# Reading a minibinder's interface with BTB/POZ domain-containing protein 19

The starting design is a helical minibinder of 94 residues, set against BTB/POZ domain-containing protein 19 from Ranoidea. The target sequence may cover just one domain of that protein.

Target: MAKVPAVPSAPTTLQGKSSSLPSALRGLINNAQYSDVSFVVGTERQVVHAHRCVLACRCPVFQKMFSRQLQSGAQSPQESRVPFILADTTPAVFLAVIEFIYTNSVTLAADIVSTTFSTCRPADYTEHGTTH

Starting design: MNSVDEFFDKMGRKVEKKAENTEDTKFYILILLILQLLKSLRPYVFPDDDEEEVIEYVIEFLDRLLDESDDGSEEEKKEYKLLLKAMREEADEN

Predicted structure:
């Protein structure tokens, strides 16, 4: 049974191992190598390096953000290296979303879950007593 | 204060309530993380802070995430879609 078809009548697909691409992209998370965008995150002011092509193709919000940056007309390579300041989130939350963008999966630790619920609510509302 | 801030807070509370009623909460936690990120990116994405533009973009993004998810029953997806529609209609009342 070793016959090879002479000519396919329609396109065929070779499928690589499904975990291979996410594993490779995981190595780029917060990796300054080949990075063309960076963020200063939270009150910690933690620097996170990222890659515009990955962020934009996976996340329409980043695509829009980068498109508006180009439309401002001041985009030299040096000016595009100015980091985005994200004071209203934490490095843990930001890196969790980045992990999902790069690998299509996300690790949810208990502190991220707790922080996420607290941050999304007004601090002064009485519902904080509803541990649910 | 800002009606866009109120939208993010209200959306977050509704997603949290839905998560409390679901056995597998992982998708809704992802939605909450994304909402927090979008709120932080807002000044860079929408420099004019146009309320209608921001809300429509966020709702469209969340709707797309649901369509790409294999998680949840068709009933749960339908309830989530109804939630998104209600949030869009509330925004249009401005």
């Amino acid at each position: 049974m070793a016959k090879v078809p002479a000519v396919p009548s329609a396109p065929t697909t070779l499928q690589g191992k499904s975990s291979s691409l996410p594993s490779a992209l995981r190595g780029l998370i917060n990796n300054a190598q080949y990075s063309d965008v960076s963020f200063v995150v939270g009150t910690e002011r933690q620097v996170v390096h990222a890659h515009r092509c990955v962020l934009a193709c996976r996340c329409p919000v980043f695509q829009k953000m980068f498109s508006r940056q180009l439309q401002s007309g001041a985009q030299s390579p040096q000016e595009s290296r100015v980091p985005f300041i994200l004071a209203d989130t934490t490095p843990a939350v930001f890196l969790a979303v980045i992990e999902f963008i790069y690998t299509n999966s996300v690790t949810l630790a208990a502190d991220i879950v707790s922080t996420t619920f607290s941050t999304c609510r007004p601090a002064d509302y009485t519902e904080h007593g509803t541990t649910h | 204060m800002n009606s866009v801030d109120e939208f993010f807070d209200k959306m977050g509370r509704k997603v949290e309530k839905k998560a409390e009623n679901t056995e597998d909460t992982k998708f809704y936690i992802l939605i909450l993380l994304i909402l927090q990120l979008l709120k932080s990116l807002r000044p860079y994405v929408f420099p004019d802070d146009d309320e209608e533009e921001v809300i429509e973009y966020v709702i469209e993004f969340l709707d797309r995430l649901l369509d790409e998810s294999d998680d949840g029953s068709e009933e749960e997806k339908k309830e989530y879609k109804l939630l998104l529609k209600a949030m869009r209609e509330e925004a249009d009342e401005n």

All structures and outcomes here come from computation, not from an assay.

The binder's second helix supplies most of the interface. Its Leu30, Leu33, Leu37, Leu38 and Leu41 lie along a hydrophobic target surface that includes Val61, Phe62, Val93, Phe94, Val97 and Phe100. At the end of that helix, binder Tyr44 and Val45 meet target Met65. From the third helix, Tyr57 and Phe61 rest on target Pro60, and Glu53 forms a salt bridge with target Lys64.

Each step makes one or more substitutions in the working design, the best binder so far, and is judged against it.

## Step 1: L37T/L38F

With L37T/L38F, predicted affinity improves over the starting design. In the middle of the second helix, the smaller Thr37 keeps leucine's contacts with target Phe94 and Val97 but gives up Phe62. Next door, binder Phe38 still covers target Val61 and also reaches Cys59.

The aromatic ring may fill this nonpolar patch more fully, although neither substitution can take the credit alone. Both enter the working design.

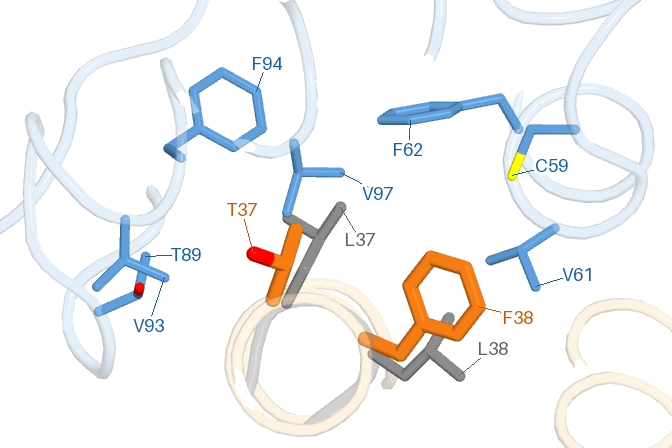
L37T/L38F near target Cys59, Val61, Phe94 and Val97, with old side chains in gray, new ones in orange and target residues in blue. Only one of the repeated predictions is pictured each time, with dashes for its possible hydrogen bonds; the text goes by what most predictions agree on, which may be fewer bonds.

## Step 2: E16R/V45T

The E16R/V45T variant is predicted to associate about as readily as the working design. On the first helix, Arg16 trades glutamate's packing against target Phe117 for a hydrogen bond to the backbone of Thr116. Binder Thr45, shaped much like valine, stays on target Met65 but leaves Lys64, while binder Leu33 loses target Thr116. The gains and losses may cancel, and the pair is set aside.

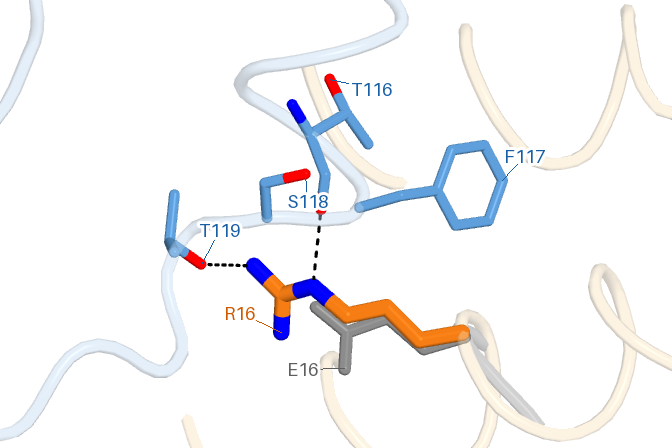
E16R beside target Thr116 and Phe117.

## Step 3: L33R

L33R leaves the binder's modelled hold about as it was. Leu33, on the second helix, touches target Val93, Ile112 and Thr116, whereas arginine keeps only Val93. The salt bridge from binder Glu53 to target Lys64 also disappears. Arginine's hydrocarbon stem may stand in for part of the leucine, and the lost contacts appear dispensable. The working design keeps Leu33.

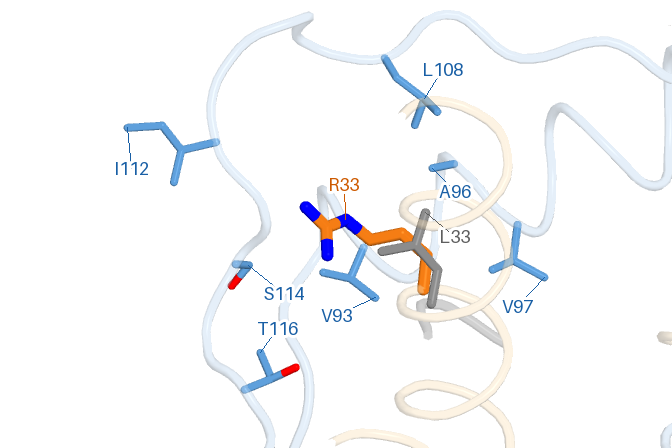
L33R with target Val93, Ile112 and Thr116.

## Step 4: L32F/L33T

Under L32F/L33T, predicted binding is worse. Binder Phe32 adds target Phe117 and Cys120 to leucine's contact with Thr116, while binder Thr33 retains only target Val93. Elsewhere, binder Leu30 gains target Val106, and binder Glu53 loses its salt bridge.

Step 3 tolerates the same losses, so the contacts do not explain this decline. Threonine's low helix propensity or the ring's bulk could contribute. Neither substitution is kept.

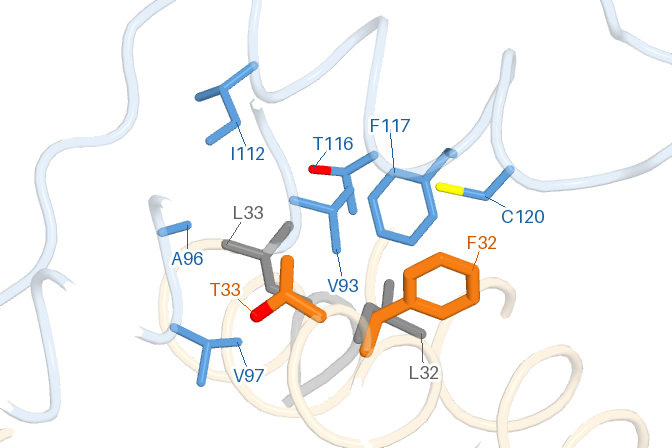
L32F/L33T facing target Val93, Thr116, Phe117 and Cys120.

## Step 5: T37R

With T37R, computed affinity falls far below that of the working design. Binder Thr37 sits against target Phe94 and Val97, but the arginine variant cannot be placed reliably, so its contacts are unknown. A long, charged side chain probably finds neither room nor a polar partner in this hydrophobic site. Thr37 stays.

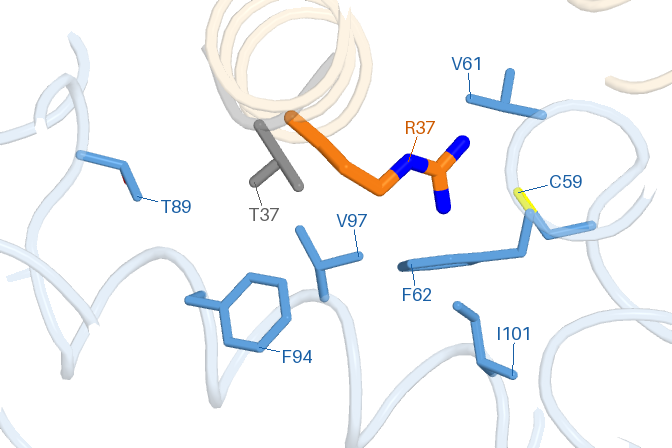
T37R among target Phe62, Phe94 and Val97.

## Step 6: L30F

The L30F variant is expected to bind about as readily as the working design. Early in the second helix, Phe30 preserves leucine's contact with target Phe100 and adds Val97 and Val106. Binder Phe61 also reaches target Phe100, but binder Lys26 and Pro47 lose target Leu108 and Arg68, respectively. The site seems to accept a larger hydrophobic group without rewarding it, so Leu30 remains.

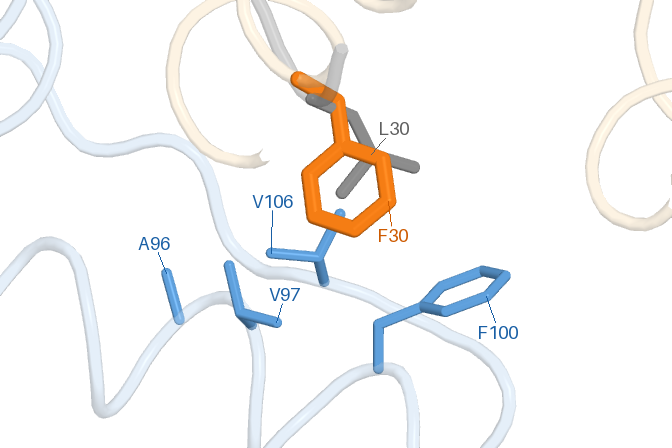
L30F beside target Val97, Phe100 and Val106.

## Step 7: R13H/L30I

R13H/L30I loosens the predicted hold on the target. Position 13, on the binder's first helix, makes no lasting target contact with either side chain. Binder Ile30 touches target Val106 instead of Phe100. Binder Lys26 also leaves target Leu108, and binder Glu53 loses its salt bridge.

Isoleucine branches closer to the backbone than leucine and may be the wrong shape to reach target Phe100, though an indirect effect of R13H remains possible. The pair is dropped.

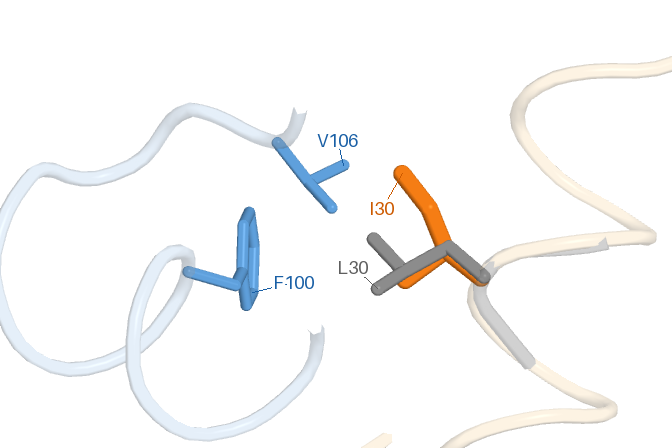
L30I with target Phe100 and Val106.

## Step 8: L41I

Under L41I, modelled binding is essentially unaffected. Late in the second helix, Ile41 keeps target Phe62 and Leu86 but loses Met65, and neighbouring binder Ser40 comes away from target Leu86. Preserving a hydrophobic side chain of the same size appears sufficient here. The working design retains Leu41.

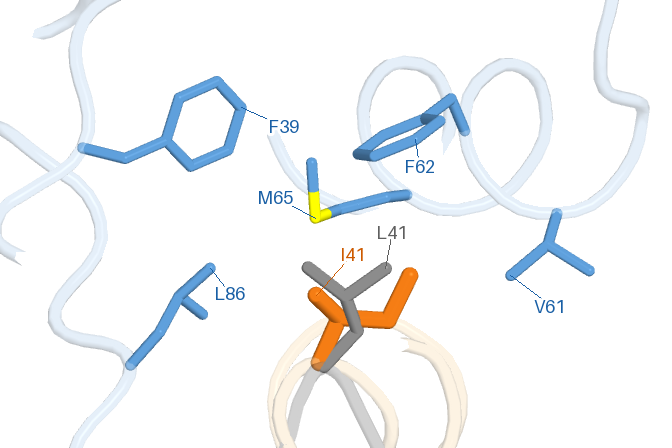
L41I among target Phe62, Met65 and Leu86.

## Step 9: I55A

With I55A, predicted affinity rises above that of the working design. Neither isoleucine nor alanine at this third-helix position touches the target consistently, and the only contact change is that binder Tyr57 loses target Val61.

The contacts therefore do not explain the gain. Alanine favors helices, and its small size might let the binder's helices settle differently. I55A joins L37T/L38F in the working design.

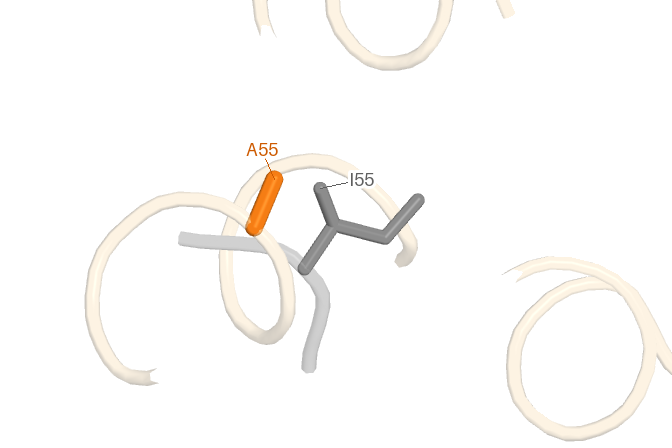
I55A, with no target residue near enough to be drawn.

## Step 10: L30A/F61Y

The L30A/F61Y variant is predicted to associate less readily than the working design. Binder Ala30 loses target Phe100 and finds no replacement, while binder Tyr61 keeps phenylalanine's contacts with target Cys59 and Pro60.

Elsewhere, binder Lys26 and Ile34 lose target Leu108 and Val97, respectively, and the backbone of binder Tyr44 loses its hydrogen bond to target Arg68. A new salt bridge joins binder Asp49 to target Lys64. Shortening position 30 is the likelier cause of the decline, though it is not tested alone. Neither substitution is kept.

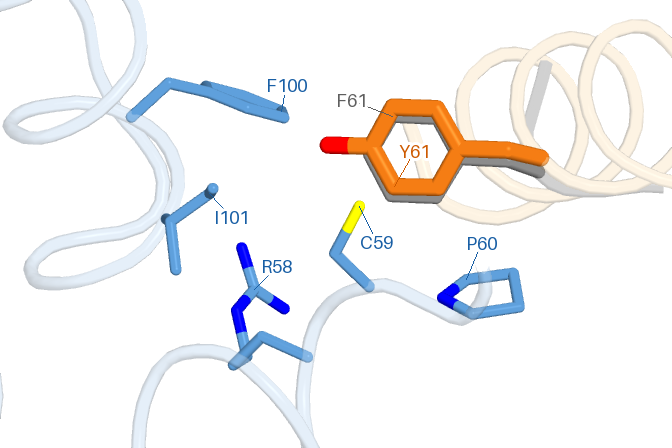
F61Y near target Cys59, Pro60 and Phe100.

## Step 11: L30E

L30E leaves the computed hold far looser. Binder Glu30 touches target Val106 instead of Phe100, and binder Lys26, Ile34 and Tyr44 lose the same contacts as in step 10.

Placing a carboxylate against a nonpolar surface probably strips away its water without offering a partner in return. Across the variants at this position, only leucine and phenylalanine reach target Phe100, and every design lacking that contact fares worse. Leu30 stays.

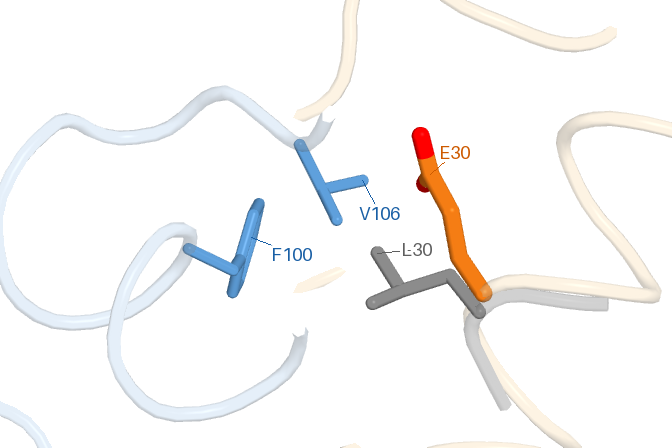
L30E beside target Phe100 and Val106.

## Step 12: K26V/V45D

Under K26V/V45D, predicted binding is far worse. At one end of the second helix, Val26 touches target Leu108 just as lysine does. At the other, Asp45 keeps target Val61 and Met65 but loses Lys64. It forms a hydrogen bond to the backbone of target Met65 and, through its own backbone, another to Arg68.

Binder Glu68 gains a salt bridge to target Arg58, while binder Thr37, Tyr44 and Phe46 lose their respective contacts with target Val97, Arg68 and Lys64. Since uncharged threonine is tolerated at position 45 in step 2, the cost may come from burying aspartate's charge, although K26V could contribute. Both are discarded.

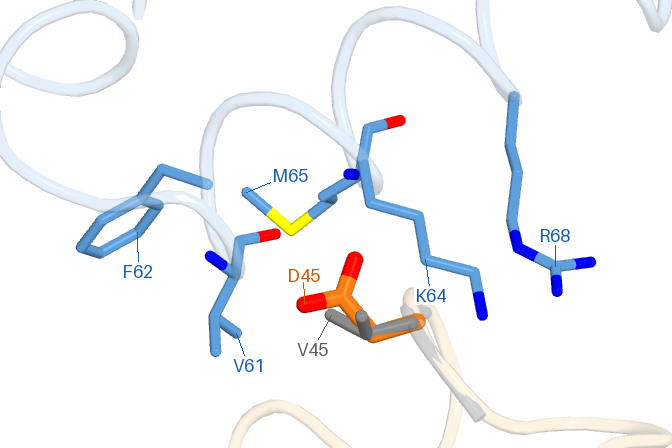
V45D with target Val61, Lys64, Met65 and Arg68.

## Step 13: T37V/F61Y

With T37V/F61Y, expected affinity stays close to that of the working design. Binder Val37 meets target Phe94 and Val97 as threonine does, and binder Tyr61 again preserves the contacts with target Cys59 and Pro60. Valine has a methyl where threonine has a hydroxyl, which suggests that the hydroxyl is not essential. The working design is unchanged.

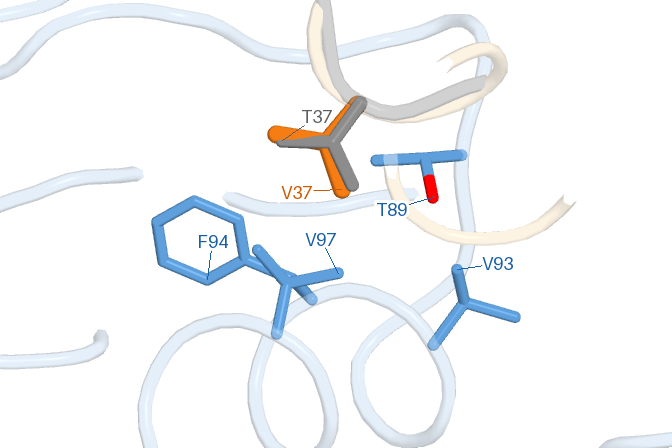
T37V facing target Phe94 and Val97.

## Step 14: I34L

The I34L variant is modelled as binding about as readily as the working design. Both side chains rest against target Val97 from the middle of the second helix. This hydrophobic contact seems indifferent to where the side chain branches, and Ile34 remains.

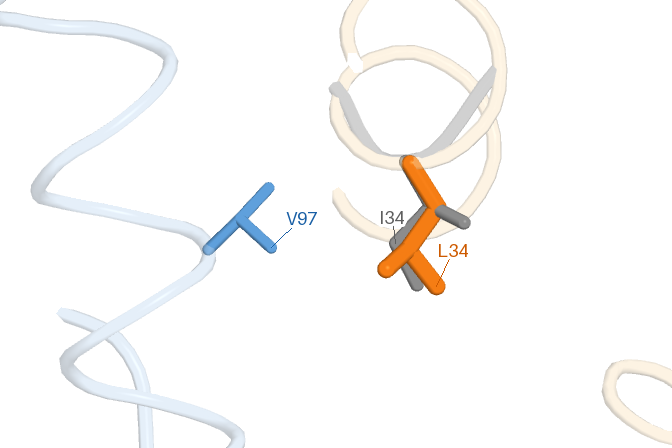
I34L next to target Val97.

## Step 15: F38S

F38S weakens the binder's predicted hold. Where binder Phe38 covers target Cys59 and Val61, serine only grazes Val61. Binder Ala19 and Ile29 gain target Phe117, and binder Leu41 gains target Val61, but binder Ile34, Tyr44 and Phe46 lose target Val97, Arg68 and Lys64, respectively.

A small polar group probably leaves this patch poorly covered. That supports hydrophobic bulk at position 38, without proving that L38F alone accounts for step 1. Phe38 is retained.

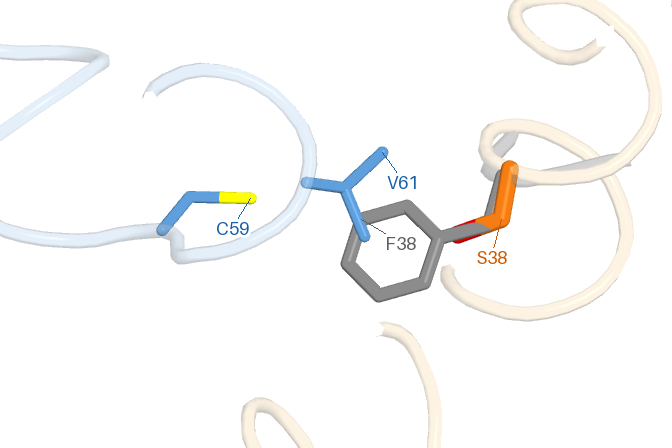
F38S beside target Cys59 and Val61.

## Step 16: I29K

Under I29K, computed binding is about the same. Near the start of the second helix, Lys29 keeps target Leu108 but loses Val113. Binder Leu35 gains target Phe117, while binder Lys26 and Leu33 lose target Leu108 and Thr116, respectively. Lysine may pack with its stem and leave its charge in water. The substitution is not carried forward.

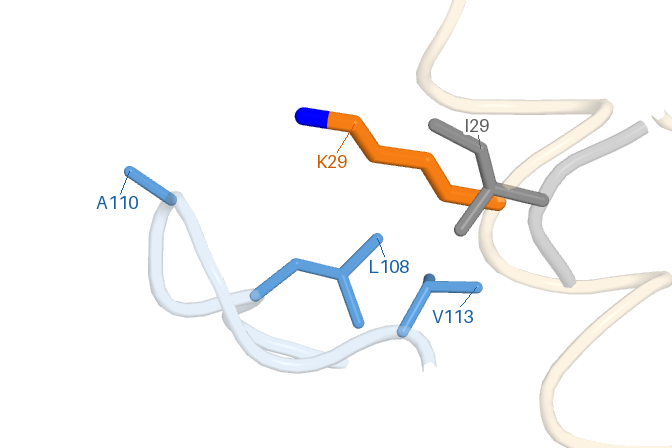
I29K with target Leu108 and Val113.

## Step 17: Q36K/F46W

With Q36K/F46W, predicted affinity is roughly retained. On the second helix, Lys36 still lies against target Thr89 and Val93 but lacks glutamine's hydrogen bond to Thr89. In the following loop, Trp46 keeps target Lys64 and adds Val61, and binder Ala19 gains target Phe117. Extra packing may offset the lost bond, or both may matter little. The pair is set aside.

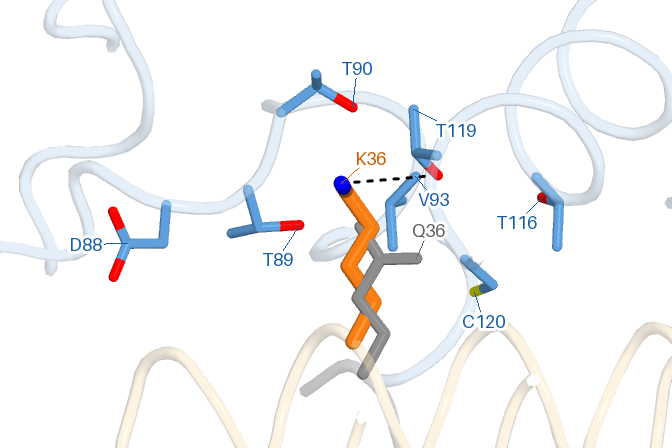
Q36K near target Thr89 and Val93.

## Step 18: R64E

The R64E variant is expected to associate about as readily as the working design. Arg64, on the third helix, rests on target Pro60 and forms a hydrogen bond to the backbone of target Arg58, whereas glutamate makes no persistent target contact. Those interactions apparently contribute little. The working design keeps Arg64.

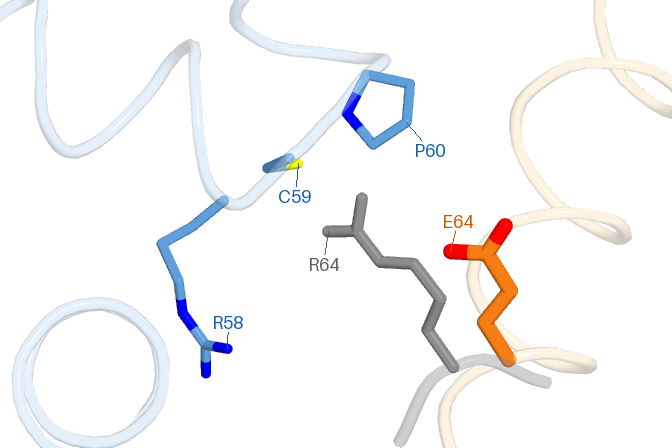
R64E beside target Arg58, Cys59 and Pro60.

## What this target wants from a binder

The best design overall is L37T/L38F/I55A. It is predicted to bind far better than the starting design, and its interface is modelled with confidence.

Final design: MNSVDEFFDKMGRKVEKKAENTEDTKFYILILLILQTFKSLRPYVFPDDDEEEVAEYVIEFLDRLLDESDDGSEEEKKEYKLLLKAMREEADEN

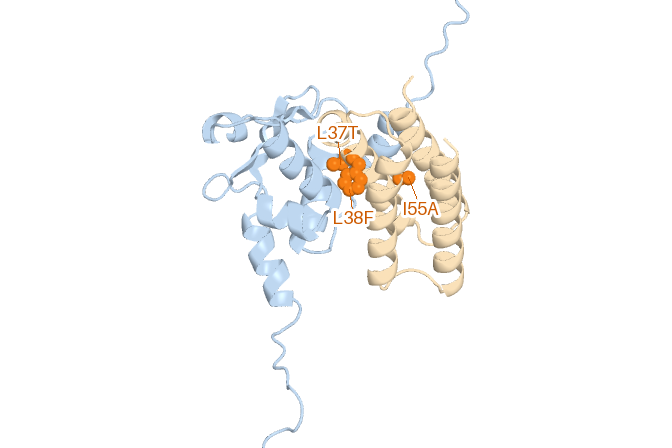
The whole final complex, with the target in pale blue, the binder in pale orange and the L37T/L38F/I55A side chains as orange spheres.

The predictions favor a largely hydrophobic face on the binder's second helix. Position 30 wants leucine or phenylalanine to reach target Phe100. Position 37 suits a compact, uncharged threonine or valine against target Phe94 and Val97, and position 38 suits a large hydrophobic group such as phenylalanine over target Cys59 and Val61. Binder positions 34 and 41 accept either leucine or isoleucine. Away from the interface, alanine is favored over isoleucine at position 55.

The predictions argue against arginine at binder position 37, glutamate at 30, serine at 38 and probably aspartate at 45. Charge is tolerated at binder positions 29, 33 and 36, and can be reversed at 64, so its cost seems to depend on whether it must sit against the target's nonpolar surface. New hydrogen bonds and salt bridges do not rescue the designs that disturb that hydrophobic fit.